Student: The target is a GNAT family N-acetyltransferase from Psychrosphaera.

Target sequence: MSSESIAWQIQPFSSLTARQLHDMLKVRSDVFVVEQNCVYSDIDGLDVLPGVFHVFGYAGEQLVGTCRILAPGLVYEQCSAIGRVVIDEAFRGQKKAYEMMKFALQQTNDLWPNSICKISAQEHLQNFYQSLGFSTCSDMYLEDGIPHVSMTRPAGLVVQK

Starting minibinder: RRRLYILIVYNLRSGLLRIYIYDDDGGQRTYIASDPEDIRMFLKIAERKRRRYDSTTEFEIEV

Backbone model:
């Protein structure tokens, strides 16, 4: 494998090393709290629950990005969810968020093939998520002061390569 | 039809399961779990892929 390719992996909280947990929380804090200047409780208690899986992308040993996928019923009654989508600053502009979301969506299809996937997306990212098969299903609302919309993706929709 | 190479590694000391799936397009995916329920879920996913695709599967036990 070339050093340019990303190794994508998925694991529940119980399998995280301390280093993985630290690196995950660091990139989330650096991006969501510091960079986006939004004070909120990023660590919300969901990371440790059964049915929650963490996605990591590695370039060598360096964490490129992370997100979490959540079983149906944990956030939305009948939908799986994806959240905490973040790419480390050093890797932006290289389509890594698209790669990560494709991997994550393949995992939601494998884990919960009969469930719609639902997200709360920042409004300015609608076109990005639409390109992945999401459709807006709400009016705009504020979440921690930032404009958001809800979006859904059909159960089992094939992830385009 | 896409070909897969699936490597399943179980560590006896830690109880950690790793499933590596490589495709002929150069993609690599890794599933990691230690709780029995998560292991069962990931093994089911690997078995479905083994049955659906032309695949080679190898198993390793680590101590």
């Amino acid at each position: 494998m070339s050093s340019e390719s990303i190794a994508w992996q998925i694991q529940p909280f119980s399998s995280l090393t301390a280093r993985q947990l630290h690196d995950m929380l660091k990139v989330r804090s650096d991006v969501f709290v510091v960079e986006q200047n939004c004070v909120y409780s990023d660590i919300d208690g969901l990371d440790v629950l059964p049915g929650v899986f963490h996605v990591f992308g590695y370039a060598g040993e360096q964490l490129v990005g992370t997100c979490r996928i959540l079983a149906p019923g944990l956030v939305y009654e009948q939908c799986s969810a994806i959240g905490r989508v973040v790419i480390d600053e050093a890797f932006r502009g290289q389509k890594k968020a698209y790669e990560m979301m494709k991997f994550a969506l393949q995992q939601t299809n494998d884990l919960w093939p009969n469930s719609i996937c639902k997200i709360s997306a920042q409004e300015h990212l609608q076109n990005f998520y639409q390109s992945l098969g999401f459709s807006t299903c709400s009016d705009m609302y504020l979440e921690d002061g930032i404009p958001h919309v809800s979006m859904t993706r059909p159960a089992g929709l094939v992830v385009q390569k | 039809r896409r070909r897969l190479y699936i490597l399943i590694v179980y560590n006896l000391r830690s109880g950690l399961l790793r499933i590596y799936i490589y495709d002929d397009d150069g993609g690599q995916r890794t599933y990691i779990a230690s709780d029995p329920e998560d292991i069962r879920m990931f093994l089911k996913i690997a078995e479905r892929k083994r049955r659906r695709y032309d695949s080679t599967t190898e198993f390793e036990i680590e101590v």

All structures and binding outcomes here are computed, and none has been measured.

How do the binder replacements R29L, Y31F and I32Q rate together for affinity: positive, negative or null?

Tutor: Strongly negative, by prediction, so the starting design remains the parent. All three sit on the binder's third strand. In the parent, R29 lies against target F103, Y31 touches target I10 and hydrogen-bonds to Q107, and I32 pairs its backbone with target I10 while touching Q11. The mutant has no reliable docked position. Phenylalanine lacks tyrosine's hydroxyl and glutamine adds polarity, but no single replacement can be blamed.

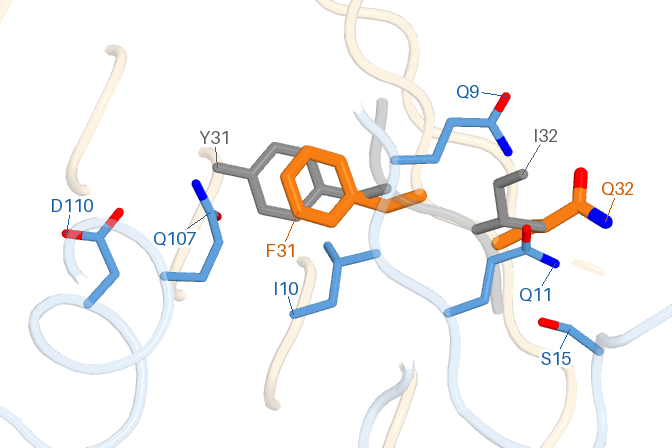
Binder replacements I32Q and Y31F near target I10, Q11 and Q107, with old side chains gray, new ones orange and target residues blue. In every panel, a dashed line is a polar contact in that particular model; the discussion ignores those that don't recur across predictions.

Student: True or false: S34N costs the binder some binding.

Tutor: False; predicted binding rises sharply, and this mutant becomes the parent. In a binder loop, S34 only grazes target S14 and S15. N34 rests against both and hydrogen-bonds to the side chain and backbone of S14. The amide's extra reach seems to outweigh two losses: binder D35's bond to target S14, and binder M41's contact with target F53.

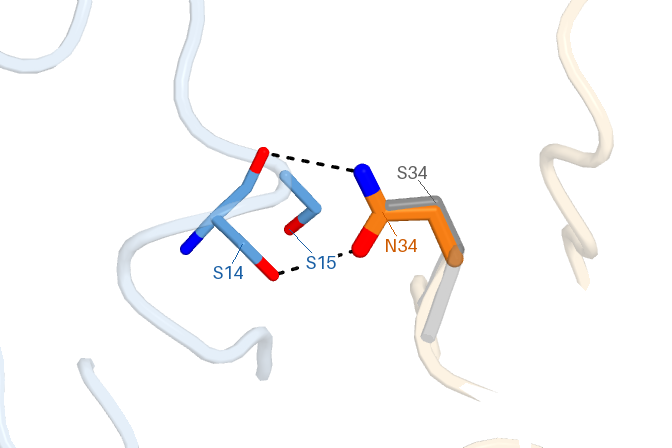
S34N beside target S14 and S15.

Student: In what direction, if any, do R29M, D38Y and F42Q move binding?

Tutor: Steeply downward in the prediction, with no dependable binding pose. Besides changing the R29 contact with target F103, they alter the binder's helix, where D38 meets target P12 and F53, and F42 meets target I10 and F53. A bulky ring at 38 or a polar amide at 42 may disturb that largely nonpolar patch.

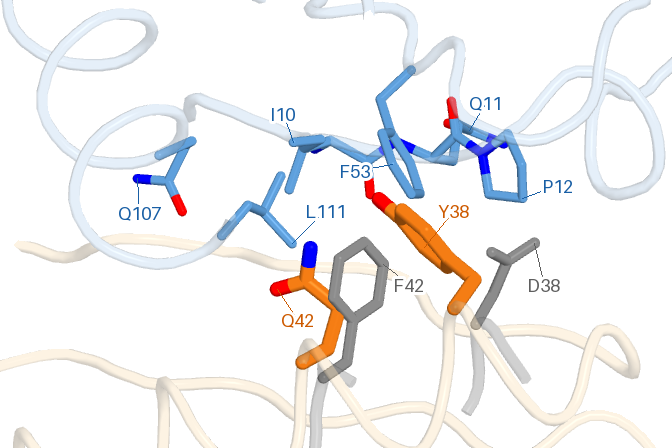
D38Y and F42Q, overlaid on the parent's pose, near target I10, P12 and F53.

Student: Does Y31W weaken or strengthen the binder's grip?

Tutor: It greatly weakens the predicted grip, leaving the binder's placement uncertain. Here one replacement is responsible. Tyrosine combines a ring against target I10 with a hydrogen bond to target Q107; tryptophan is larger and carries its donor elsewhere, so it probably cannot reproduce that fit.

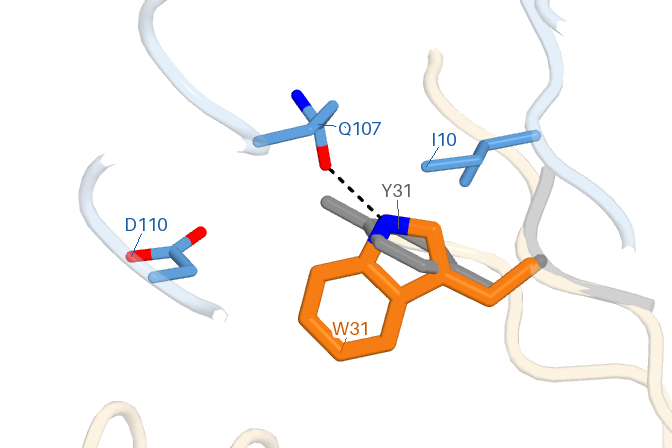
Y31W near target I10, Q107 and D110.

Student: Is K49R an upgrade?

Tutor: No, more of a sidegrade in the model, so the parent keeps K49. From the binder's helix, either positive side chain forms a salt bridge with target D110.

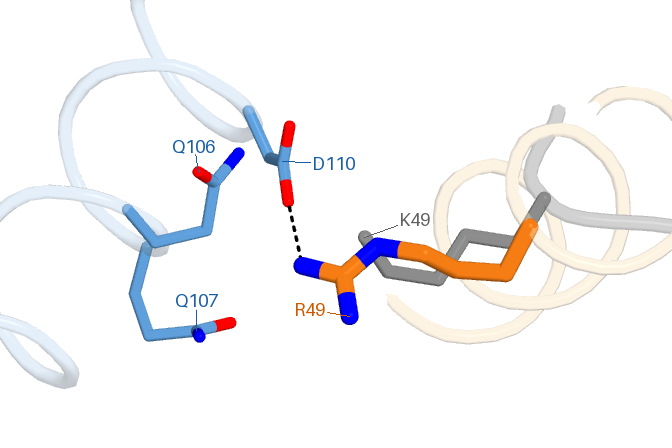
K49R near target Q106, Q107 and D110.

Student: How do N34L and R48M rate for affinity?

Tutor: Strongly negative, the prediction says, with no credible docking. Leucine's side chain cannot make N34's hydrogen bonds to target S14, and methionine cannot replace the bond from R48, on the binder's helix, to the backbone of target D110. Either loss could matter.

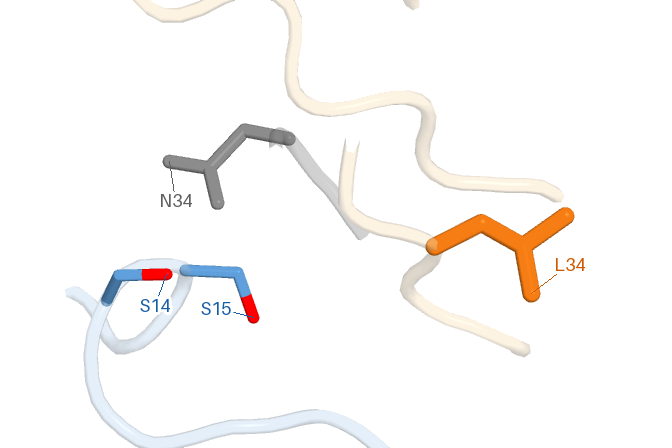
N34L, overlaid on the parent's pose, beside target S14 and S15.

Student: True or false: L16V with F42Y costs binding.

Tutor: True, much of the predicted binding is lost, along with any clear pose. L16, on the binder's second strand, only brushes target S15, whereas F42 nestles against target I10 and F53. An added hydroxyl in that greasy spot is a plausible cause, though valine could also disturb the binder's fold.

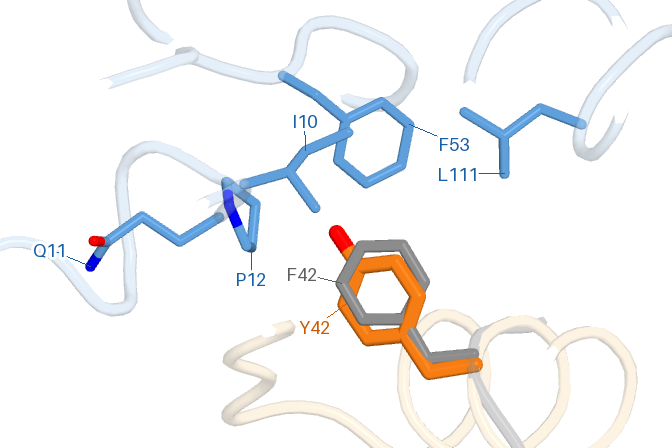
F42Y, overlaid on the parent's pose, near target I10, F53 and L111.

Student: Which way do I32Y, A33D and I45R move binding?

Tutor: Far downward, as modelled, and the binder finds no convincing position. I32 lies against target Q9 and Q11, its strand neighbor A33 skims target P12 and S15, and helix residue I45 touches target D110 and L111. Adding a large ring and two charges may crowd these sites and sacrifice nonpolar contact.

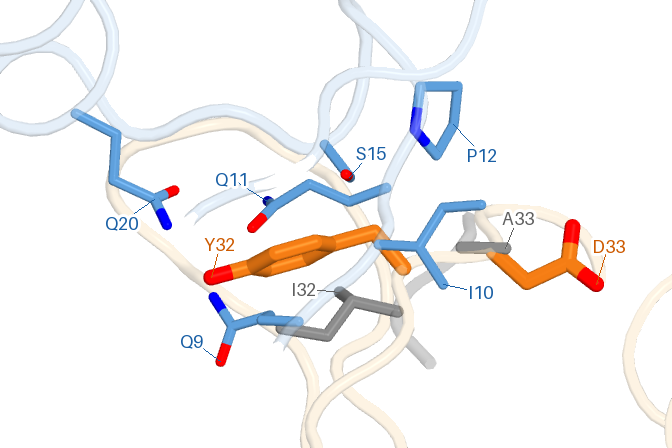
I32Y and A33D, overlaid on the parent's pose, near target Q9, Q11, P12 and S15.

Student: Do T30S, N34Q and I45W weaken or strengthen the grip?

Tutor: They are predicted to weaken it severely, with no trustworthy pose. T30 pairs its backbone with target W8 and I10 and touches Q9; serine favors strands less. Glutamine may overshoot N34's bonds to target S14, and tryptophan may be too big beside target L111. These explanations cannot be separated here.

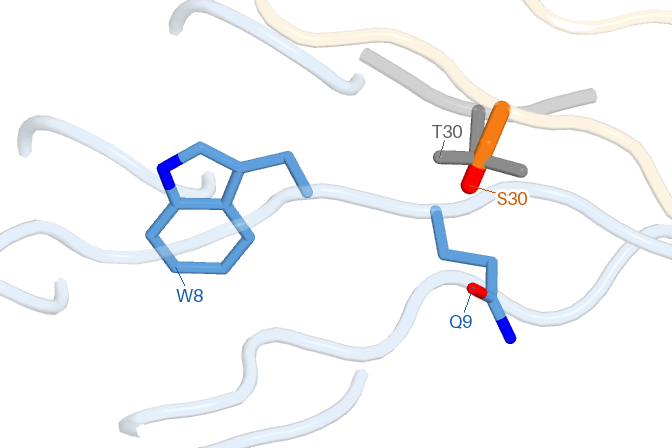
T30S, overlaid on the parent's pose, beside target W8 and Q9.

Student: Are Y20H, I21M and R29Y together an upgrade?

Tutor: Yes, a predicted upgrade, and all three enter the parent. Positions 20 and 21, on the binder's second strand, make no lasting target contact before or after. Y29 keeps R29's contact with target F103 and adds W8, a natural setting for an aromatic ring. Binder M41 also regains target F53, while binder I32 loses target Q9. Y29 is the likeliest contributor, but it is not tested alone.

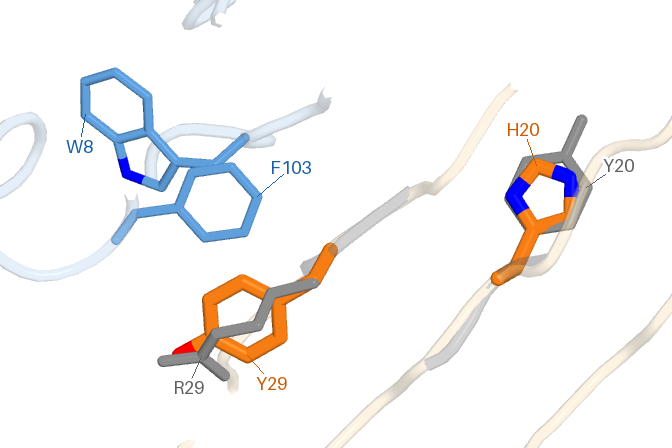
R29Y and Y20H, with target W8 and F103.

Student: How would you rate L16I, D25L and R48K for affinity?

Tutor: Negative, by prediction. Binder position 16 loses its faint contact with target S15, and loop position 25 its faint contact with target K161. K48 stays positive but lacks R48's hydrogen bond to the backbone of target D110, suggesting that arginine's reach or shape matters beyond its charge.

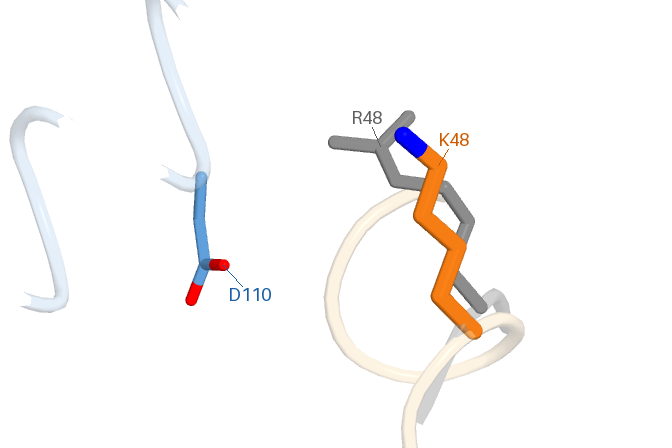
R48K beside target D110.

Student: True or false: the binder replacements S14T and Q28R cost binding.

Tutor: False; predicted binding improves, making this the parent. Binder position 14, in a loop, has no persistent target contact either way. On the third strand, R28 retains Q28's hydrogen bond to target S5, contact with A7 and backbone pairing with W8. It adds a bond to the backbone of target S5, which may explain the pair's gain.

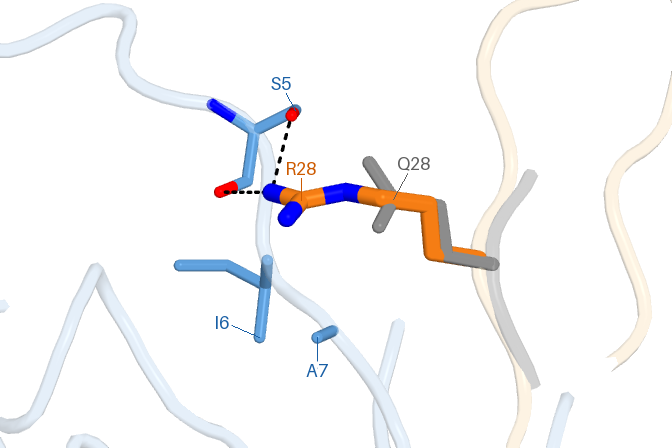
Q28R beside target S5, I6 and A7.

Student: In what direction do L7R and K49R move binding?

Tutor: Neither way; predicted binding stays about level, and the parent stands. Position 7, on the binder's first strand, does not engage the target as either residue, and R49 preserves the salt bridge with target D110.

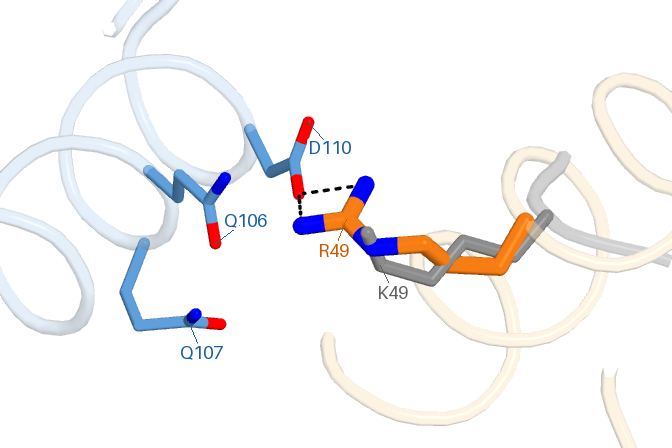
K49R near target Q106, Q107 and D110.

Student: Do I32W and F42I weaken or strengthen the grip?

Tutor: They weaken the modelled grip drastically, and no reliable pose emerges. Both are hydrophobic, so shape is the likely problem. Tryptophan may crowd target Q9 and Q11, both touched by I32 in this parent, while isoleucine may underfill the space F42 occupies against target I10 and F53.

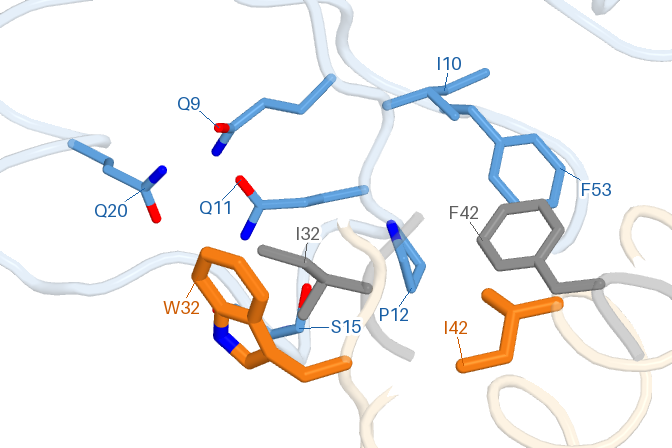
I32W and F42I near target Q9, I10, Q11 and F53.

Student: Is K49R alone an upgrade on this parent?

Tutor: No, a predicted sidegrade again, and it is not kept. Lysine and arginine both pair with target D110 and appear interchangeable.

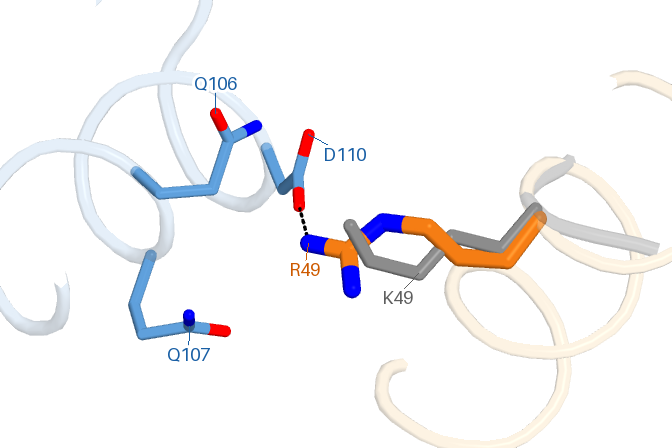
K49R with target D110 and nearby Q106 and Q107.

Student: What is the affinity rating for G27N, K49R and E62R?

Tutor: Negative, according to the prediction. Binder strand positions 27 and 62 form no stable target contacts before or after, and R49 still pairs with target D110. However, binder R28 loses a hydrogen bond to target S5. Since K49R alone is neutral, suspicion falls on the others; replacing glycine next to R28 might shift the local backbone.

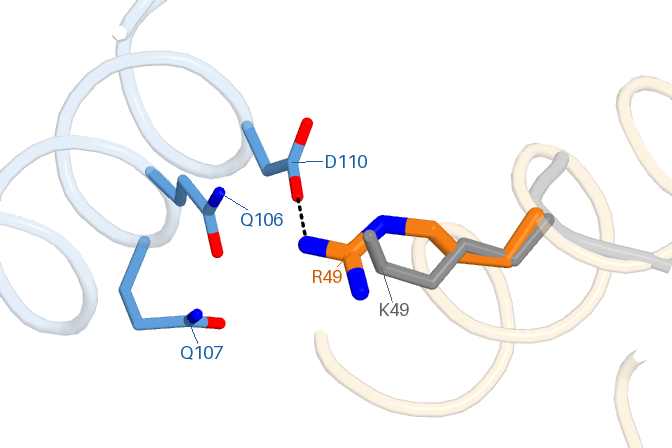
K49R near target Q106, Q107 and D110.

Student: True or false: T30K with R48L costs binding.

Tutor: True, predicted binding falls. K30 keeps the backbone pairing with target W8 and I10 and the contact with Q9. L48, however, cannot supply R48's hydrogen bond to target D110. That makes position 48 the stronger suspect, although every mutant lacking R48 carries other replacements too.

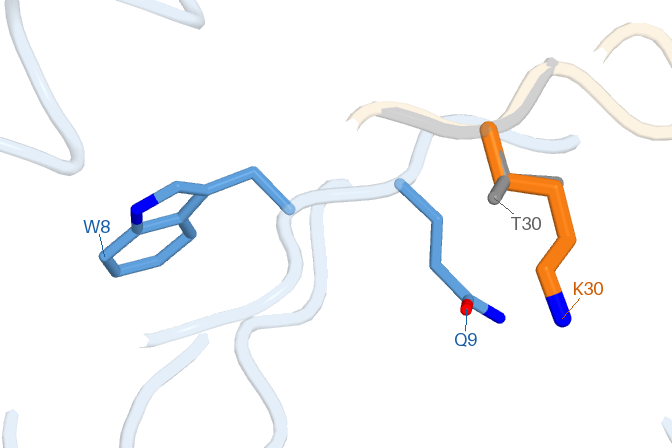
T30K beside target W8 and Q9.

Student: Which way do K49R, R52E and S55T move binding?

Tutor: Upward in the model, and all three are kept. R49 maintains the salt bridge with target D110, and binder R48 now forms one as well. Position 52 on the binder's helix and 55 on its fourth strand have no regular target contact before or after. Given K49R's neutrality alone, they may help indirectly, perhaps by repositioning R48, but the contacts do not show how.

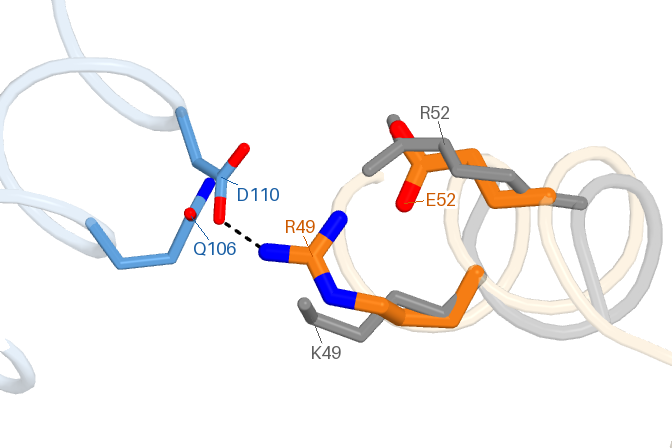
K49R and R52E near target Q106 and D110.

Student: Which design is best overall?

Tutor: That last mutant, with a confidently predicted interface and far better computed binding than the start. It carries S14T, Y20H, I21M, Q28R, R29Y, S34N, K49R, R52E and S55T.

Final sequence: RRRLYILIVYNLRTGLLRIHMYDDDGGRYTYIANDPEDIRMFLKIAERRRREYDTTTEFEIEV

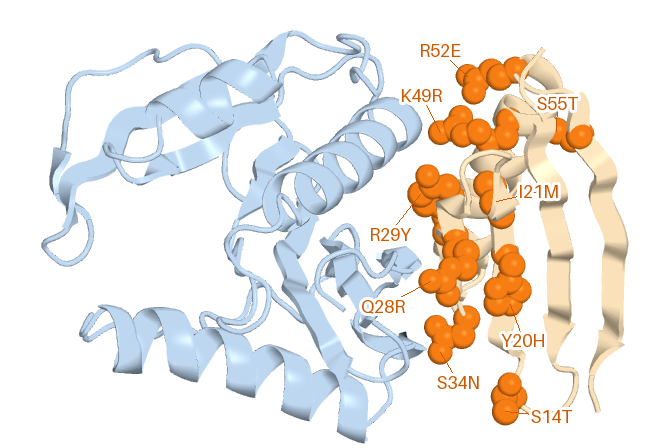
The final complex, with the target pale blue, the binder pale orange and side chains that differ from the start as orange spheres.

Student: What does this target want from a binder?

Tutor: The predictions favor a binder strand, residues 28 to 32, paired backbone to backbone with target W8 and I10. Along it, they favor arginine at 28 reaching target S5, an aromatic ring at 29 against W8 and F103, tyrosine at 31 meeting I10 and Q107, and isoleucine at 32 beside Q9 and Q11. In the following loop, asparagine at 34 hydrogen-bonds to target S14 and gives the clearest single gain.

On the binder's helix, the favored designs keep D38 against target P12 and F53, with nonpolar M41, F42 and I45 covering the patch of target I10, F53 and L111. Target D110 is best met by arginine at 48 and either arginine or lysine at 49.

The predictions argue most directly against tryptophan at 31. With less certainty, because the replacements come in groups, they also discourage large rings at 32, bulk or charge at 45, and giving up N34, F42 or R48.